# Reading a nanobody interface with a DNA binding protein

Target, a DNA binding protein or one domain of it: MNMYRVIEMYGDFEPWWFLEGWEEDIVASRKFDQYYDALKYYKTCWFRLEQESPLYKSRSDLMTIFWDPEDQRWCDECDEYLQQYHSLALLQDEQVIPDEKLRSGYEKQTSQERNRSCRMKLK

Starting nanobody: QVQLVESGGGMVQPGGSLRLSCAASGFTLSSYNMSWVRRAPGKGPEWVSTISSSDGTTSYADSVKGRFTISRDNAKNTLYLQMNSLKPEDTALYYCATANSAYYPAIQHWGQGTQVTVSS

Numbering is sequential along each chain and follows no antibody scheme. All structures and outcomes here are computed predictions, so real binding may differ.

The site has a hydrophobic patch, where the target's Phe13, Trp16, Trp17 and Leu19 meet the binder's framework and CDR3 loop. CDR3 also reaches the target's Val96 and Leu102 and a polar cluster of Arg59, Ser60, Asp61 and Glu107. Each candidate is made from and compared with the working design, the best so far.

## CDR3 and the polar cluster

Phenylalanine in place of Tyr104, with glycine in place of Ala106, is predicted to be strongly unfavorable. Phenylalanine lacks the hydroxyl that suits tyrosine to hydrogen bonding with target Ser60 and Glu107, and glycine removes the methyl resting on target Val96. No reliable pose emerges, so either loss could matter.

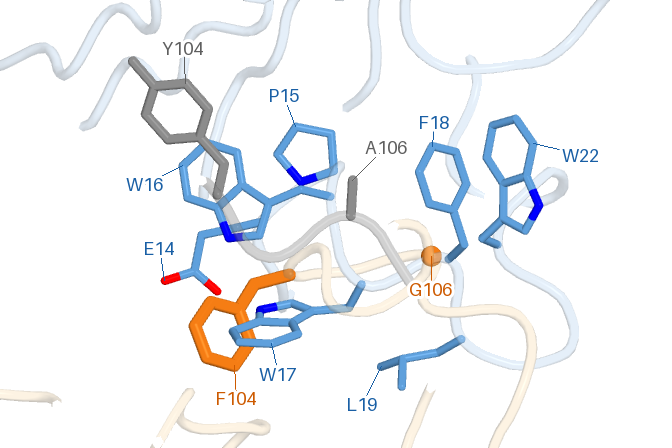
The Phe104 and Gly106 mutations on the earlier pose near target Trp16 and Trp17, with old side chains gray, new ones orange and target residues blue. Here and below, any dashes link polar atoms that lie close in one sampled model; some don't hold up in repeat predictions, and the text doesn't count them.

For methionine in place of Asn100 and arginine in place of Ser101, the computed verdict is strongly destabilizing. The original residues only graze target Val96 and Asp99, and the candidate's placement is uncertain, so contacts do not explain the drop.

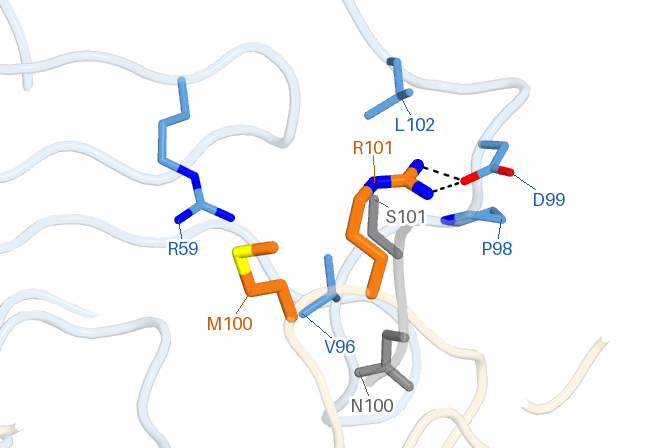
The Met100 and Arg101 mutations with target Val96, Asp99 and Leu102.

With glutamate in place of Tyr104 and serine in place of Ile107, predicted affinity falls sharply. The binder gives up both its ring in the polar cluster and a hydrophobic side chain against target Trp17. The model cannot settle where this candidate sits.

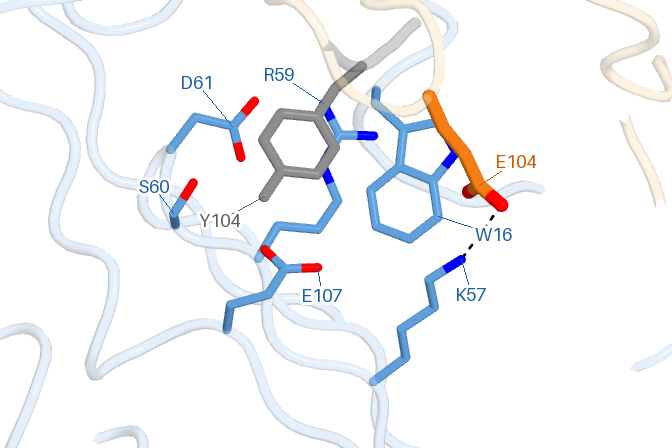
The Glu104 mutation with target Arg59, Asp61 and Glu107.

The candidate with tyrosine in place of Ala106 and methionine in place of Ile107 is expected to bind far worse. It has no dependable pose. Tyrosine may crowd the alanine's spot against target Val96, or flexible methionine may fit target Trp17 less well than isoleucine.

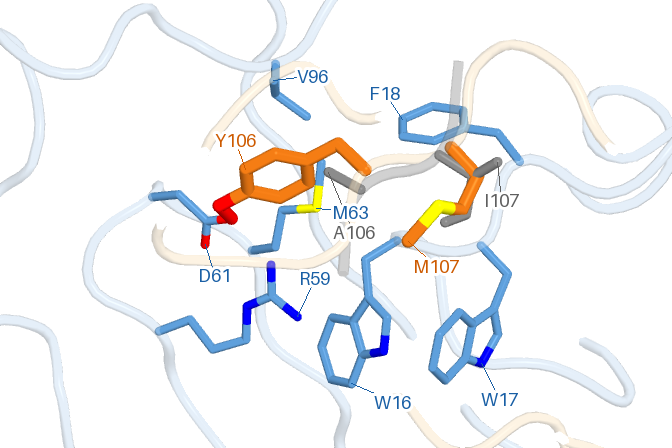
The Tyr106 and Met107 mutations with target Trp16, Trp17 and Val96.

Methionine in place of both Ala106 and Ile107 draws a strongly unfavorable prediction. The same contacts are at stake, again without a clear pose. Since both candidates share Met107, bulk at 106 cannot be singled out.

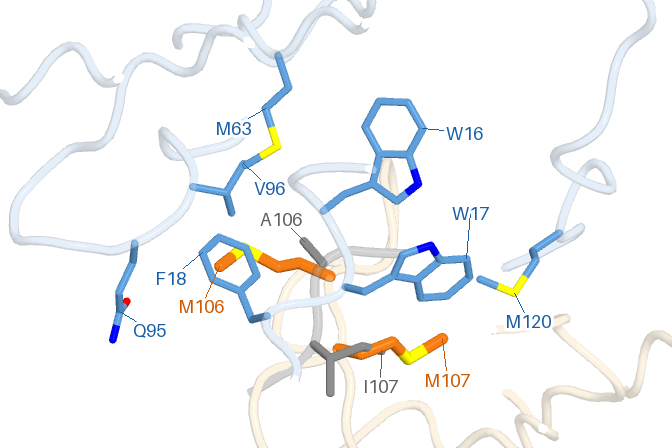
The Met106 and Met107 mutations with target Trp17, Met63 and Val96.

Glycine in place of Tyr103, with phenylalanine in place of Tyr104, is modelled as destabilizing. The ring against target Leu102 disappears along with the hydroxyl in the polar cluster. Both are plausible costs, though the geometry is unresolved.

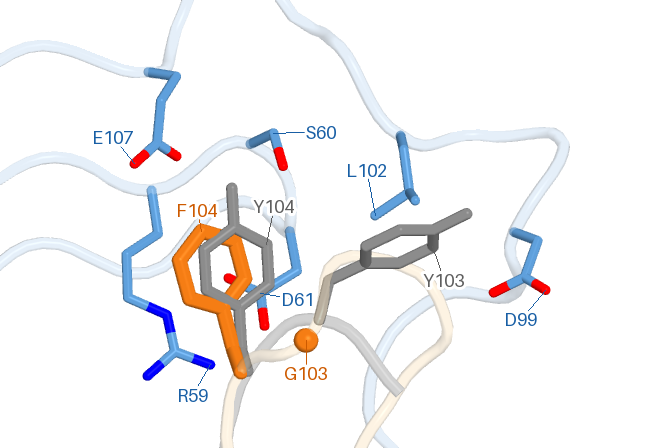
The Gly103 and Phe104 mutations with target Ser60, Leu102 and Glu107.

With arginine in place of both Tyr104 and Gln108, computed affinity decreases greatly. Gln108 has no stable contact to lose. Arginine at 104 might seem suited to target Asp61 and Glu107, but target Arg59 could repel it; there is no trustworthy pose to check.

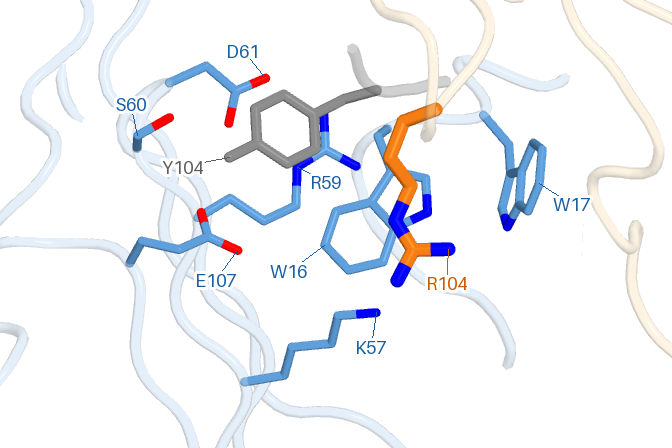
The Arg104 mutation on the earlier pose, with target Arg59, Asp61 and Glu107.

The candidate with tryptophan in place of Asn100 and glutamate in place of Tyr104 is predicted to bind better, and becomes the working design. Where asparagine brushes target Val96, tryptophan lies against both Gln95 and Val96. Glu104 still touches target Arg59, but loses the tyrosine's hydrogen bonds and sits near the like charge of target Glu107. Added packing may outweigh those costs, although neither mutation is tested alone.

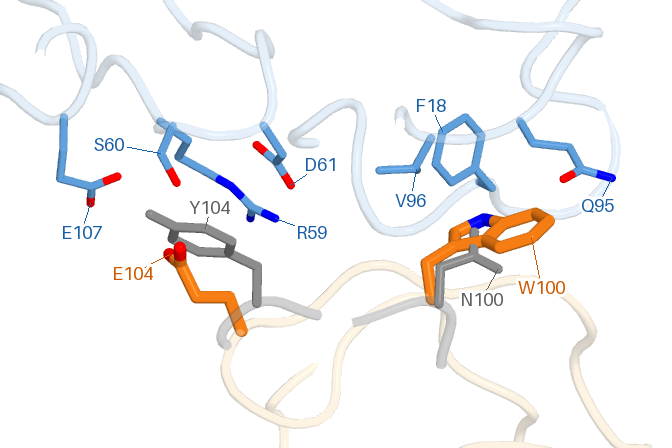
The Trp100 and Glu104 mutations with target Arg59, Gln95, Val96 and Glu107.

## The loop beside the target's tryptophans

For glycine in place of Pro105 and glutamine in place of Ile107, the predicted call is strongly unfavorable. Both original residues rest on target Trp17, and they make backbone hydrogen bonds to target Arg59 and Trp16, respectively. A looser, more polar loop probably serves this patch poorly, though no clear pose confirms it.

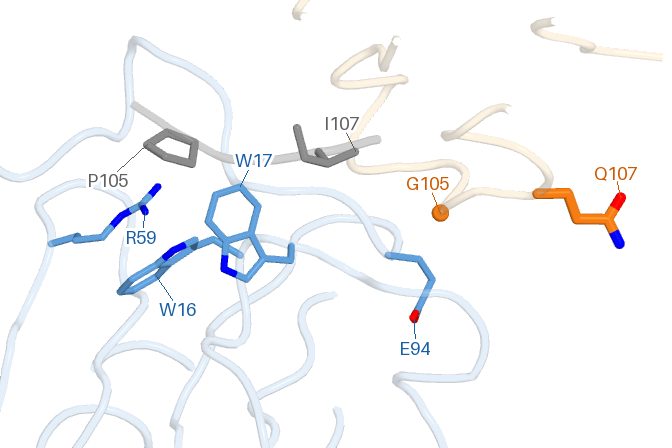
The Gly105 and Gln107 mutations on the earlier pose, with target Trp16, Trp17 and Arg59.

Threonine in place of Trp100, with valine in place of Pro105, is modelled as strongly stabilizing, and both join Glu104 in the working design. Threonine keeps contact with target Val96. Valine retains the backbone bond to target Arg59 and covers both target tryptophans, where the preceding design's proline covers only Trp17.

The pose also shifts. Binder Ser101 now hydrogen bonds to target Asp99, binder Ala102 meets target Leu102, and framework Lys43 bonds to the backbone of target Cys78. Glu104 leaves the polar cluster, and binder Tyr103 sits there much as Tyr104 does at the start. The gain may reflect this whole rearrangement.

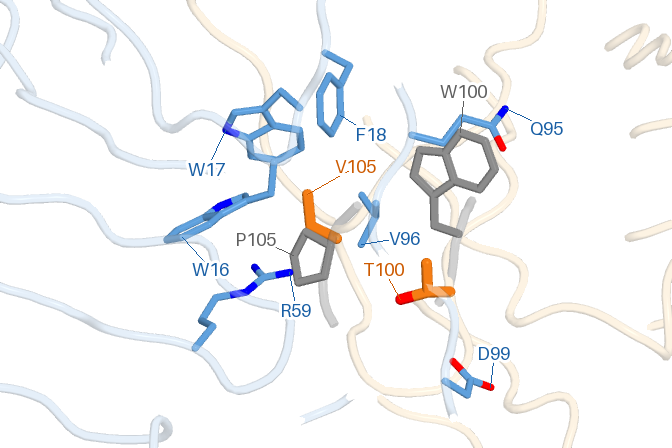
The Thr100 and Val105 mutations with target Trp16, Trp17, Arg59 and Val96.

## Around target Asp99, Leu102 and Arg59

With tyrosine in place of Ser101 and tryptophan in place of Ala106, expected affinity drops steeply. Serine's bond to target Asp99 is at risk, while alanine only skims the target. The pose is uncertain, but the rings may simply not fit.

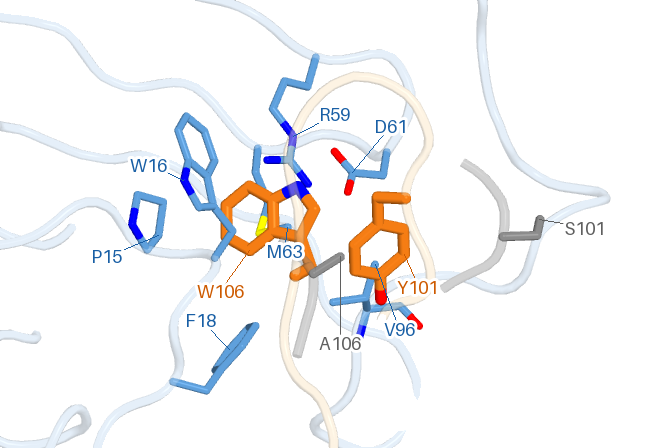
The Tyr101 and Trp106 mutations on the earlier pose, with target Trp16, Arg59 and Val96.

The candidate with glycine in place of Tyr103 and proline in place of Val105 is predicted to bind worse. Glycine abandons the polar cluster, and proline only grazes target Trp16 and Arg59. The binder shifts and loses its Cys78, Asp99 and Leu102 contacts on the target. A salt bridge from Glu104 to target Lys57 and Ala106 packing against target Trp16 apparently fail to compensate.

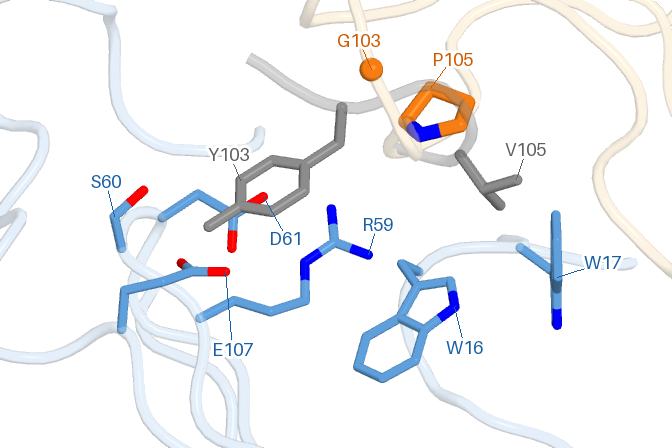
The Gly103 and Pro105 mutations with target Trp16, Arg59 and Glu107.

Asparagine in place of both Thr100 and Ala102 is computed to be strongly unfavorable. The candidate cannot be placed reliably, but polar amides are plausibly poorer partners than threonine and alanine for the target's nonpolar Val96 and Leu102.

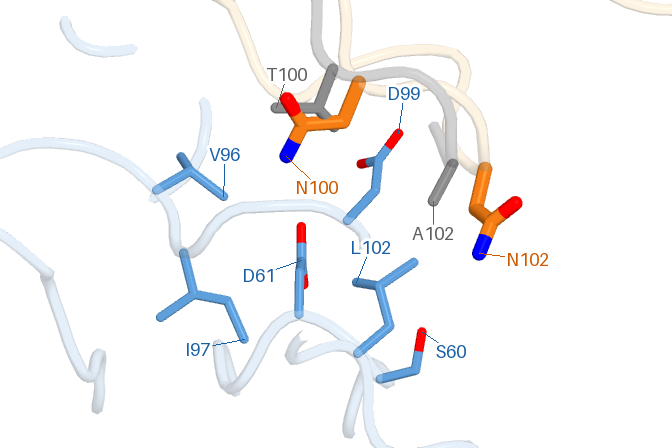
The Asn100 and Asn102 mutations with target Val96 and Leu102.

For phenylalanine in place of Tyr103 and tyrosine in place of Ala106, the predicted verdict is strongly destabilizing. One mutation removes the hydroxyl facing target Ser60 and Glu107, and the other adds bulk near target Val96. Either could be responsible, and no firm pose separates them.

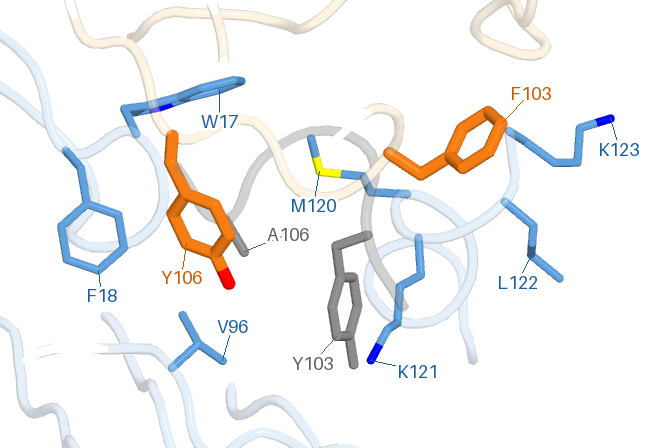
The Phe103 and Tyr106 mutations with target Trp17, Phe18 and Val96.

With asparagine in place of Ser101 and glycine in place of Tyr103, modelled affinity decreases sharply. The bond to target Asp99 and the tyrosine's contacts vanish, Val105 comes off both target tryptophans, and Lys43 loses target Cys78. Glu104 gains a salt bridge to target Arg59, but again approaches the target's negative Glu107.

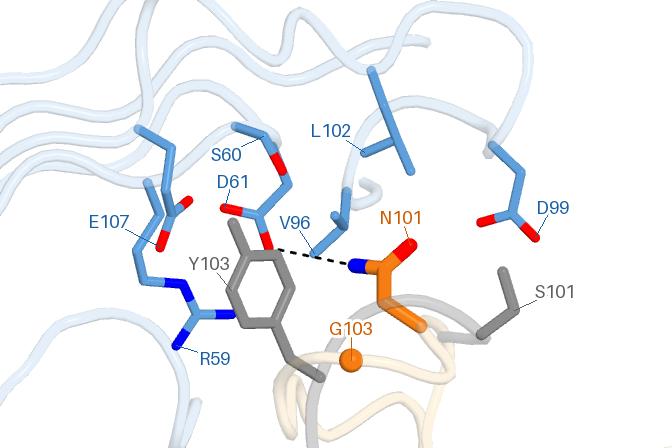
The Asn101 and Gly103 mutations with target Arg59, Asp99 and Glu107.

The candidate with aspartate in place of Ala102 and histidine in place of Gln108 is expected to bind far worse. Glutamine merely brushes target Gln95, so a charge against target Leu102 is the likelier problem, although the pose is undetermined.

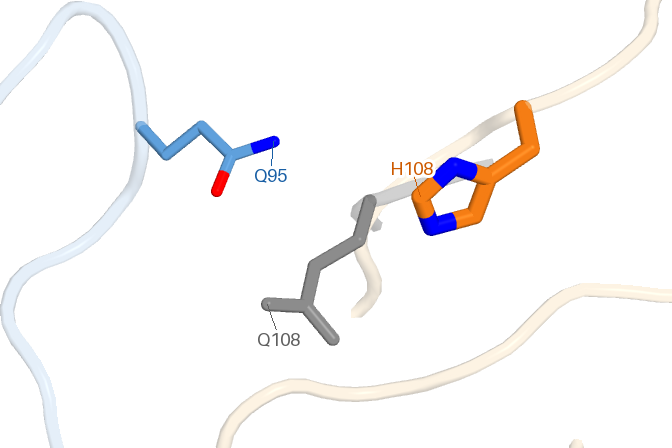
The His108 mutation on the earlier pose, with target Gln95.

Arginine in place of Ser101, with glutamate in place of Tyr103, is predicted to be about neutral, so the working design stays. Glu103 makes no lasting contact. Arg101 trades the bond to target Asp99 for a salt bridge with target Asp61 and packing against target Leu102, despite the target's positive Arg59 nearby. Glu104 returns to the polar cluster, while Ala102's packing and Lys43's bond to target Cys78 go. Arginine's new contacts may offset these losses.

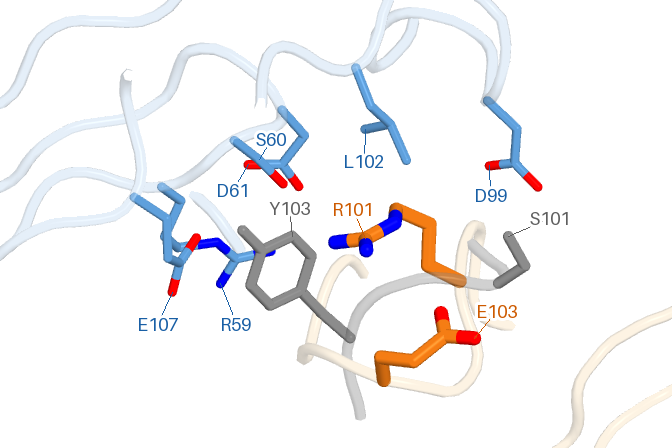
The Arg101 and Glu103 mutations with target Arg59, Asp61 and Leu102.

## The interface as a whole

The best design carries Thr100, Glu104 and Val105: QVQLVESGGGMVQPGGSLRLSCAASGFTLSSYNMSWVRRAPGKGPEWVSTISSSDGTTSYADSVKGRFTISRDNAKNTLYLQMNSLKPEDTALYYCATATSAYEVAIQHWGQGTQVTVSS

It is predicted to bind far better than the start, with moderate confidence in the modelled interface.

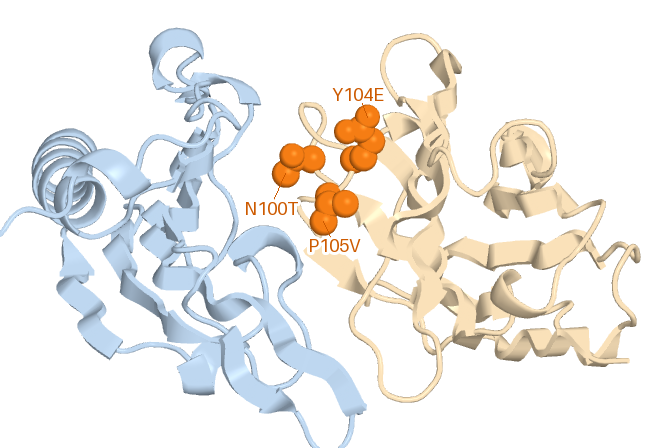
The whole complex, with the target pale blue, the binder pale orange and the mutated Thr100, Glu104 and Val105 side chains as orange spheres.

The predictions favor hydrophobic cover for target Trp17 and its neighbors, from binder Val105 and Ile107 together with framework Val37, Pro45 and Trp110. Framework Lys43 adds a salt bridge to target Glu80, though no framework position is varied. The polar cluster suits a tyrosine, here at 103, that both packs and hydrogen bonds. Compact Thr100, Ser101 and Ala102 match target Val96, Asp99 and Leu102, while Glu104 has no demonstrated benefit of its own.

The predictions disfavor bulk at 106, polar side chains at 102 or 107, glycine at 103, 105 or 106, and removing the cluster's tyrosine without gaining contacts elsewhere. Every candidate pairs two mutations, so these single-position preferences remain inferences.